The target is a DUF4440 domain-containing protein from an unclassified Sphingomonas.

Target sequence: MAKAPEAATPGKKILGDEPASSPSAIAAKETVDRYFSFIRAGDYDKAYVLWGDRGGDTRGTLKTFSDGFKIYSVFEPVTGEPTAIKMTDGKQYILVTATIDVKNRKKGTTAHREGVVMLRRSADPTETDPEKKEWRIWGVDIRVKN

Starting minibinder: QKSPVEKMLEKIQKFLINPLSSDEEEKEREKERKKLGKEILKFDLDKKPLLKLIFERTFADAVEKQ

Here is the predicted structure of the unmutated complex.
Amino acid sequence: MAKAPEAATPGKKILGDEPASSPSAIAAKETVDRYFSFIRAGDYDKAYVLWGDRGGDTRGTLKTFSDGFKIYSVFEPVTGEPTAIKMTDGKQYILVTATIDVKNRKKGTTAHREGVVMLRRSADPTETDPEKKEWRIWGVDIRVKN
Amino acid sequence: QKSPVEKMLEKIQKFLINPLSSDEEEKEREKERKKLGKEILKFDLDKKPLLKLIFERTFADAVEKQ
């Protein structure tokens, strides 16, 4: 009783590790683009909920989150390329490179920061919360490097 | 309940959401980055590709400094 494998059904996905070129990895890059765009526009509540747990993964309030960006008079992010997607413990993880050029409003000093935005999403097929199936930020490491 | 990898990812998360607000805090963050990077190296990274990726992108430079 051997059958040829069925062709994959459009829209049905088996989640796991994926290459950086995959549509899912591109979607993570697009999420980071949206995140930075909200911050540039002053739409901090929309940037906040792109962190996991509806903003709770910042481990702060919307106010403490937004106040951190308001110190800058210049905020010029550039989203880079995503990494491959790595799956562990029922979640997919991805890093997206980025740079940010900033200017401090009060001090007038500038800095070029570089690093990664880290995102994850549930790959559990029994997950019922649609927010948990979306790419959400769980960490950021964008800093001045020497 | 949580796997060792999940516990390590929680430590990484807590480190990566702390804002840098002063020169002294940045200096302390570099010490903690090095310490956390050394903890990550205790894993067999060839068998933990997510931790390997994170280490290479966020912690390797701090561990390589003496």

All structures and binding changes here are computed predictions, not laboratory measurements.

What does proline in place of Ser21 do, in a binder loop where the serine makes no steady contact? It is predicted to strengthen binding. Pro21 forms a backbone hydrogen bond with the target's Arg113, perhaps because its ring holds the loop in a suitable shape. This design becomes the incumbent, the best so far and the basis for further replacements.

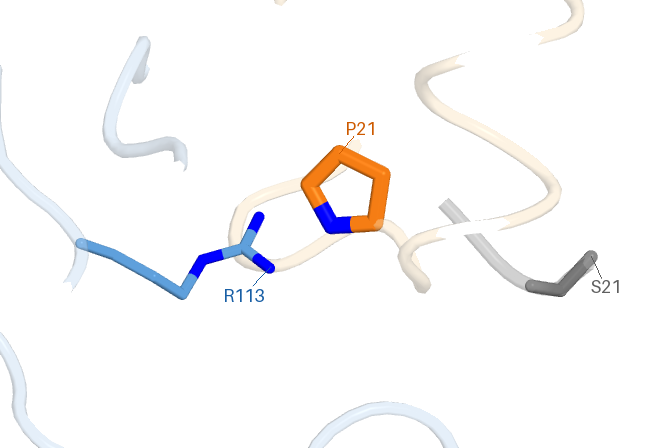
Proline in place of Ser21 beside target Arg113, with the old side chain gray, the new one orange and target residues blue. The close-ups each come from a single predicted structure, whose polar contacts are dashed; the text counts only contacts that most of the models share.

Suppose the binder takes alanine in place of Ile17, lysine in place of Asn18, and glutamate in place of both Asp23 and Asp46? In the loops, Ile17 rests against target Thr58 and Arg59, Asn18 grazes target Val140, and Asp46 has no steady partner; Asp23, in the second helix, pairs with target Arg113. Predicted binding stays about the same, and the incumbent stands. Ala17 keeps both neighbors while Glu23 loses the salt bridge, suggesting that neither bulk at 17 nor that bridge is essential.

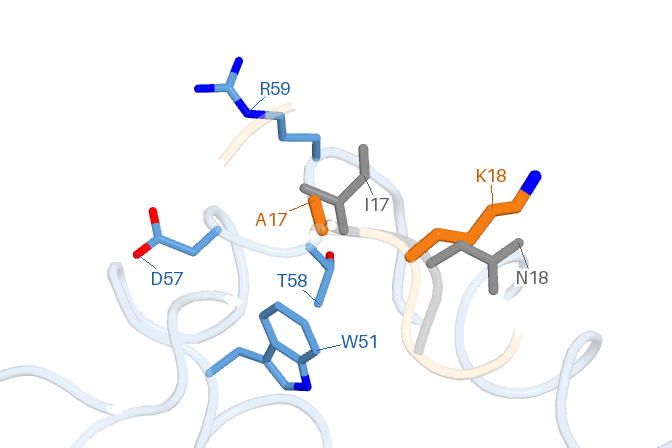
Alanine in place of Ile17 and lysine in place of Asn18, with target Trp51, Asp57, Thr58 and Arg59.

How about serine in place of the binder's Thr58? This third-helix threonine lies against target Met118 and hydrogen-bonds with target Asp141 and Arg143. The trial leaves predicted binding essentially unchanged and is set aside. Serine keeps both bonds but loses Met118, so the missing methyl group seems dispensable.

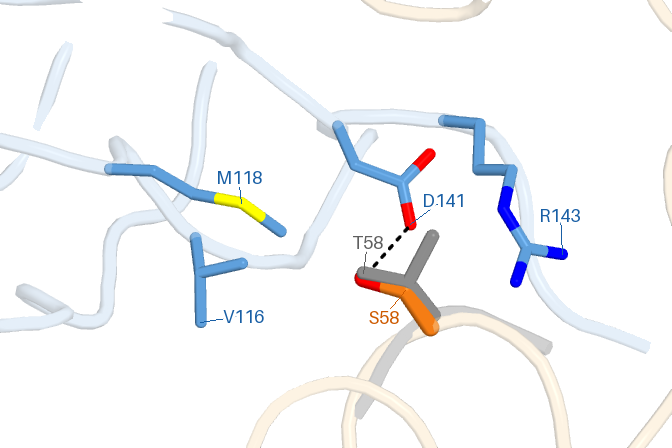
Serine in place of binder Thr58, with target Val116, Met118, Asp141 and Arg143.

What follows from methionine in place of both Leu16 and Leu50, asparagine in place of Arg57, and isoleucine in place of Lys65? Leu16, in the first helix, meets target Met118 and Gly139 through Asp141. In the third, Leu50 touches target Lys86 and Tyr93, and Arg57 target Leu95 and Val116; Lys65, near the end, brushes target Asn146. The set is predicted to weaken binding and is dropped. Both methionines keep their partners, but Asn57 loses Val116, and binder Ile12 and Ile54 leave target Trp138. Looser hydrophobic packing may be responsible, though no single replacement can be blamed.

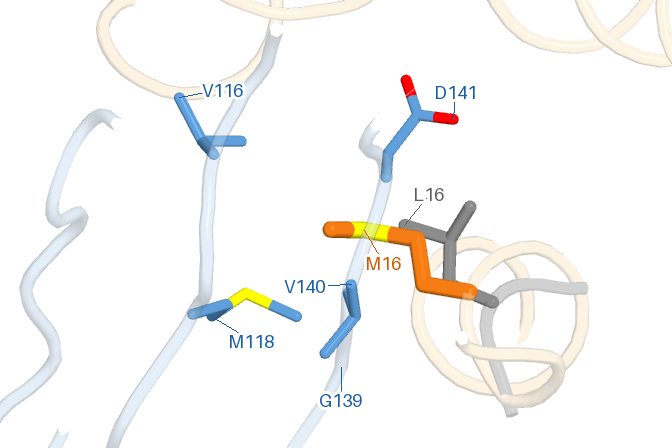
Methionine in place of Leu16, with target Val116, Met118, Gly139, Val140 and Asp141.

Does glutamine in place of Glu26 matter? This second-helix glutamate touches target Arg143 and sits near the like charge of target Asp141. Predicted binding holds level, so the incumbent stays. Glutamine keeps the contact and removes the repulsion, which apparently costs little.

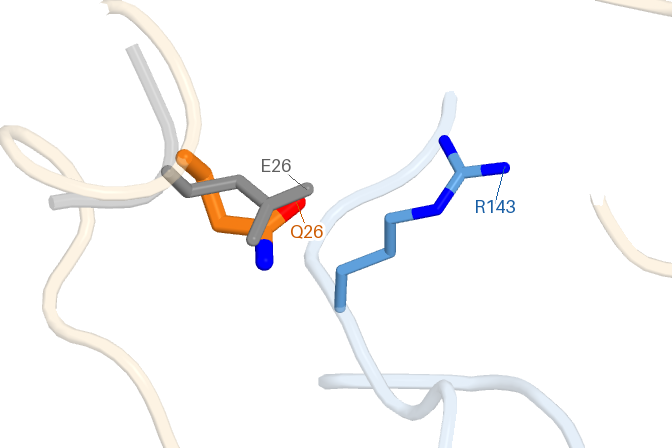
Glutamine in place of Glu26, with target Arg143.

And isoleucine in place of Leu16? Besides its side-chain packing, the leucine shares a backbone-to-backbone hydrogen bond with target Val140. The replacement is predicted to weaken binding and is not kept. That bond survives, but Ile16 trades packing on Val140 and Asp141 for target Trp138, which binder Ile12 loses. Branching closer to the backbone probably suits this spot less well: shape matters as well as greasiness.

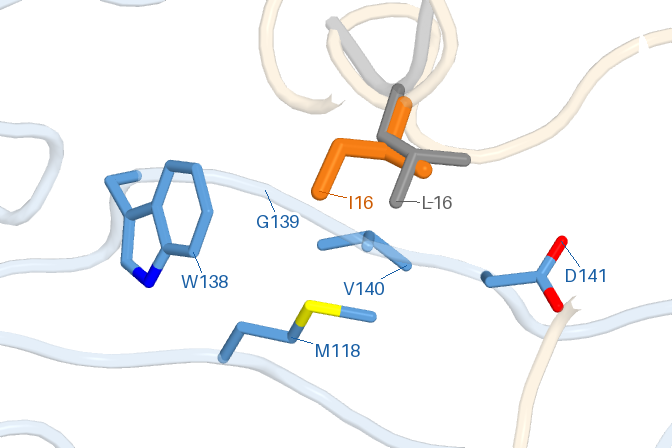
Isoleucine in place of Leu16, with target Met118 and Trp138 through Asp141.

What happens with glutamate in place of Asp23, serine in place of Leu50, glutamine in place of Leu53, and histidine in place of Lys65? On the target, Asp23 pairs with Arg113, the third-helix leucines cover Thr83, Lys86, Tyr93 and Leu95, and Lys65 skims Asn146. This trial is predicted to weaken binding greatly, and the incumbent remains. None of the new residues holds a steady contact. Since Glu23 appeared earlier without evident harm, suspicion falls on the polar replacements for the leucines, which abandon a largely hydrophobic patch.

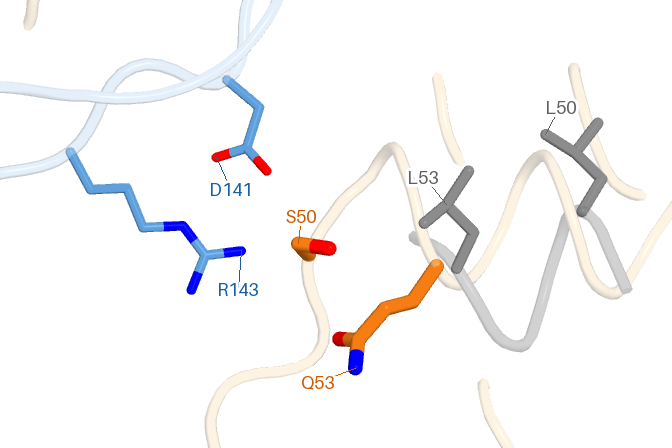
Serine in place of Leu50 and glutamine in place of Leu53, with target Asp141 and Arg143.

What of tyrosine in place of the binder's Arg57, which lies along target Leu95 and Val116? No real change in binding is predicted, and arginine stays. The ring adds target Thr83 and Thr97, while binder Gln13 loses hydrogen bonds to the backbone of target Asp57 and Trp138. Gain and loss may cancel.

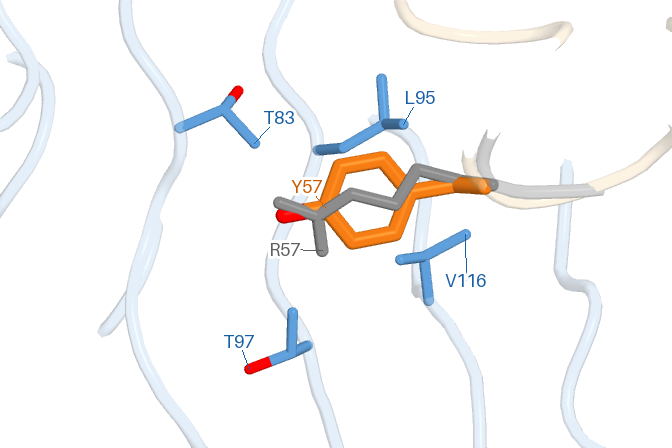
Tyrosine in place of Arg57, with target Thr83, Leu95, Thr97 and Val116.

How does the binder fare with aspartate in place of Glu10, asparagine in place of Gln13, serine in place of Ile17, and threonine in place of Ser22? In the first helix, Glu10 has no steady partner and Gln13 hydrogen-bonds with target Asp57, Arg59 and Trp138. In the following loop, Ile17 meets target Thr58 and Arg59, and Ser22 grazes target Tyr72. Together they are predicted to strengthen binding, and all four enter the new incumbent. Asp10 gains a backbone hydrogen bond with Arg59, Asn13 and Ser17 keep their predecessors' partners, and Thr22 touches only lightly. Binder Leu9 and Pro19 also settle against target Trp138 and Trp51, respectively. Shorter side chains may allow closer seating, but the credit belongs to the group.

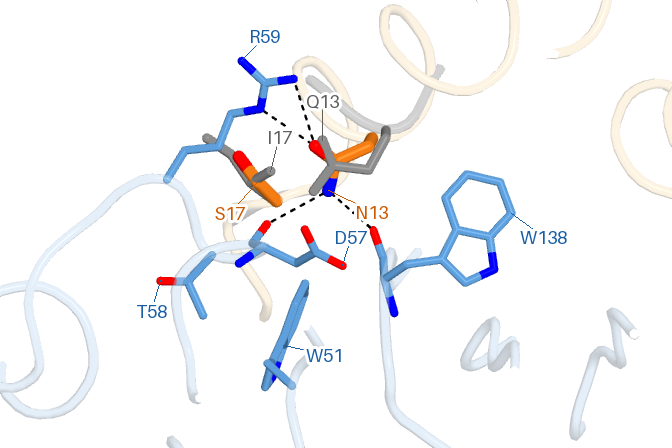
Asparagine in place of Gln13 and serine in place of Ile17, with target Trp51, Asp57, Thr58, Arg59 and Trp138.

What comes of tryptophan in place of Asp10, aspartate in place of both Lys14 and Pro21, and lysine in place of binder Thr58? Asp10 and Lys14, in the first helix, contact target Arg59; Pro21 bonds with target Arg113, and Thr58 with target Asp141 and Arg143. The combination is predicted to weaken binding sharply and is discarded. The binder shifts, Trp10 meets target Arg120 and Trp138, and Asp21 loses its hold. Asp14 and Lys58 form salt bridges with Arg59 and Asp141, but these apparently cannot offset a freer loop or crowding at 58, either of which might explain the result.

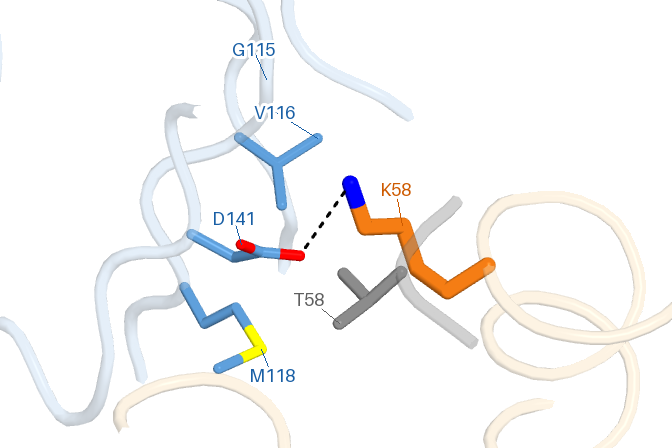
Lysine in place of binder Thr58, with target Gly115, Val116, Met118 and Asp141.

Now take methionine in place of Lys14, arginine in place of Glu24, tyrosine in place of Arg33, and tryptophan in place of Leu53: what changes? On the target, Lys14 touches Arg59, the second helix's Glu24 and Arg33 pair with Lys107 and Asp141 respectively, and Leu53 meets Thr83 and Leu95. The set is predicted to weaken binding, leaving the incumbent in place. Both salt bridges go and Met14 only brushes Arg59, although Tyr33 hydrogen-bonds with target Asp141 and Arg143 and Trp53 covers more surface. Binder Leu16 also loses its packing on target Val140, so the bulkier residues may disturb the fit.

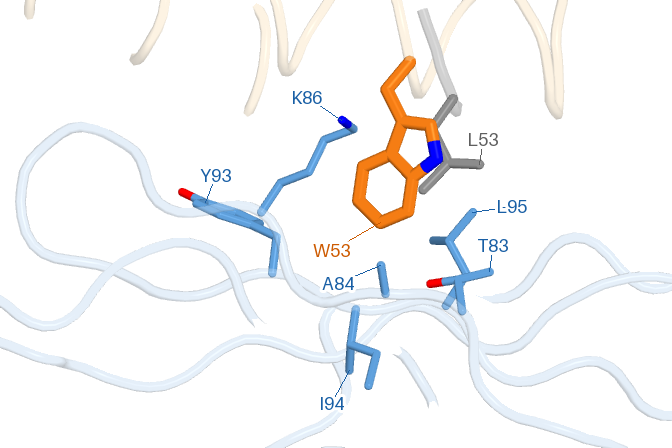
Tryptophan in place of Leu53, with target Thr83, Ala84, Lys86, Tyr93, Ile94 and Leu95.

What about methionine alone in place of Glu24, the partner of target Lys107? Predicted binding is much as before, and glutamate stays. Methionine finds no steady contact, so the salt bridge seems to contribute little, perhaps because water competes for its charges.

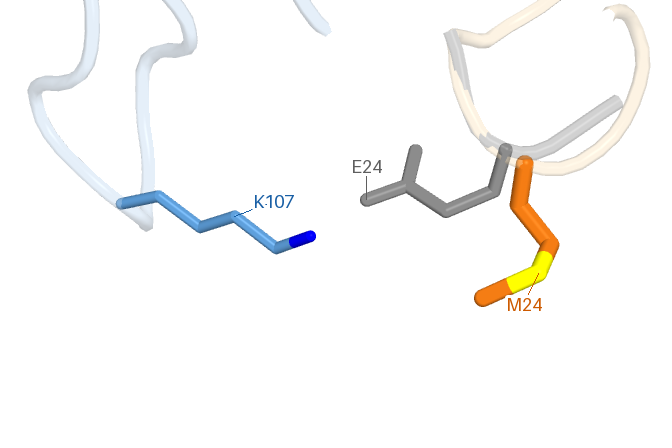
Methionine in place of Glu24, with target Lys107.

Is leucine in place of that same Glu24 any different? Binding is again predicted to hold steady, and the incumbent stands. Leucine also leaves target Lys107, while binder Glu26 takes over from Asp23 in pairing with target Arg113. The charges on this helix appear to exchange partners easily.

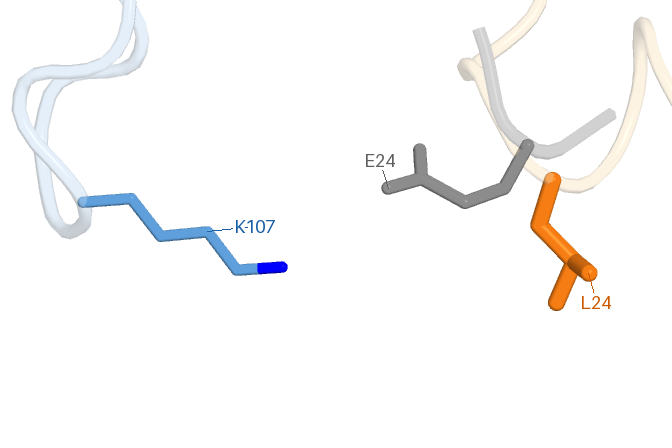
Leucine in place of Glu24, with target Lys107.

What would glutamate do in place of Pro49, which touches target Lys86 from the third helix? Predicted binding is about the same, so proline stays. Glu49 forms a salt bridge with Lys86 but approaches target Asp17, and attraction and repulsion may balance.

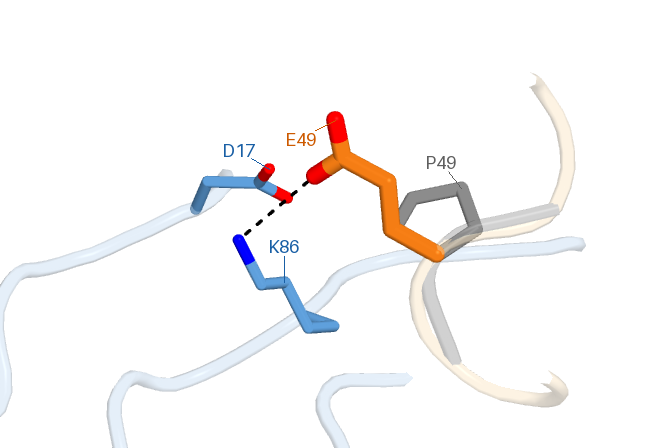
Glutamate in place of Pro49, with target Asp17 and Lys86.

Where do we land with glycine in place of Ser3, arginine in place of Leu16, methionine in place of Ser17, and phenylalanine in place of Arg57? On the target, the N-terminal region's Ser3 hydrogen-bonds with Asp89, Leu16 lies against Met118 and Gly139 through Asp141, Ser17 meets Thr58 and Arg59, and Arg57 meets Leu95 and Val116. These replacements are predicted to weaken binding and are not carried forward. Gly3 loses its bond, Met17 keeps its neighbors, and Phe57 spreads much as tyrosine did. Arg16 pairs with Asp141 but leaves Met118. Every trial replacing Leu16 has fared worse, making it a suspect, though only isoleucine was tested alone.

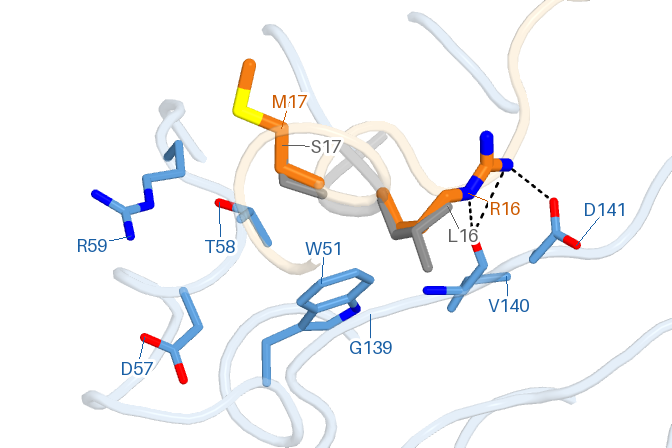
Arginine in place of Leu16 and methionine in place of Ser17, with target Trp51, Asp57 through Arg59, and Gly139 through Asp141.

What about arginine in place of Asn13, which hydrogen-bonds with target Arg59 and the backbone of target Asp57 and Trp138? Predicted binding scarcely differs, and asparagine is retained. Arg13 still leans on Trp138, but loses those bonds and nears the like charges of target Arg59 and Arg120. The contacts do not explain this tolerance.

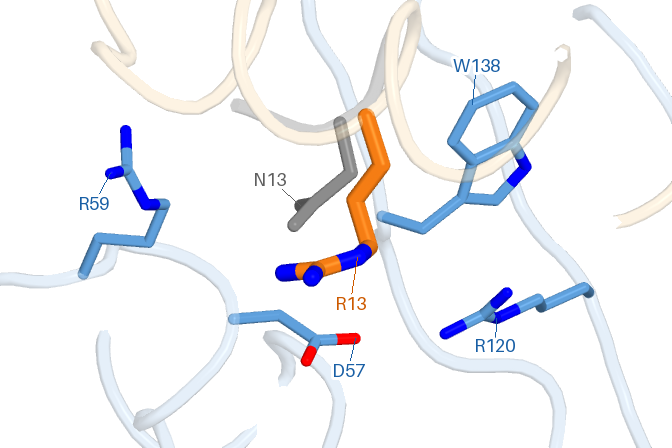
Arginine in place of Asn13, with target Asp57, Arg59, Arg120 and Trp138.

And tryptophan by itself in place of Asp10, whose link to target Arg59 is a backbone hydrogen bond? No appreciable change in binding is predicted, so the incumbent holds. Trp10 keeps the bond and rests against Arg59. The side chain seems to matter little here, so tryptophan alone is unlikely to explain the earlier sharp decline.

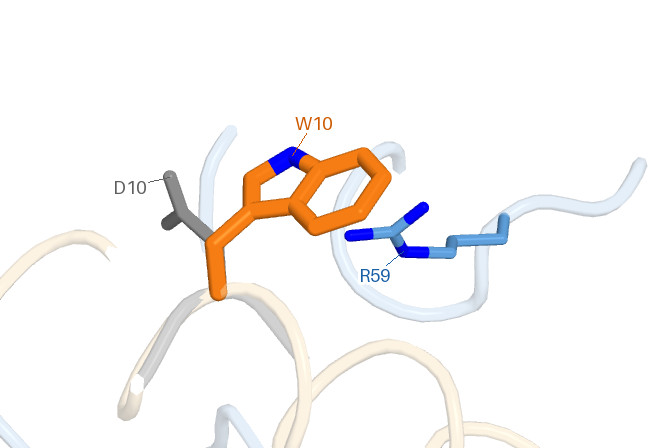
Tryptophan in place of Asp10, with target Arg59.

The best design overall carries Asp10, Asn13, Ser17, Pro21 and Thr22. It is predicted to bind much more strongly than the starting minibinder, with a confidently modelled interface.

Its sequence: QKSPVEKMLDKINKFLSNPLPTDEEEKEREKERKKLGKEILKFDLDKKPLLKLIFERTFADAVEKQ

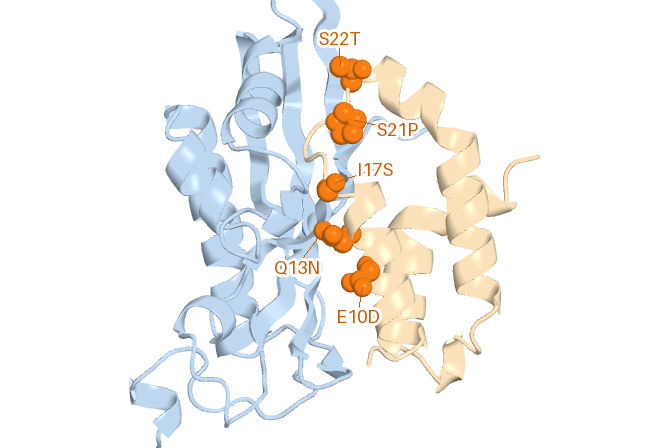
The final complex, with the target pale blue, the binder pale orange and the side chains that differ from the start as orange spheres.

What, then, does this target want? The predictions favor leucine at binder position 16, against target Met118 and Gly139 through Asp141, and proline at 21, beside target Arg113; both have the support of single replacements. Grouped trials also favor leucines at 50 and 53, over the target's strands around Tyr93 and Leu95. Binder position 58 accepts a small hydroxyl side chain facing target Asp141, and 57 either arginine or tyrosine. Positions 10, 13, 24, 26 and 49 tolerate the single replacements tried. The predictions argue against reshaping Leu16, putting polar residues at 50 and 53, or giving up close packing for extra salt bridges.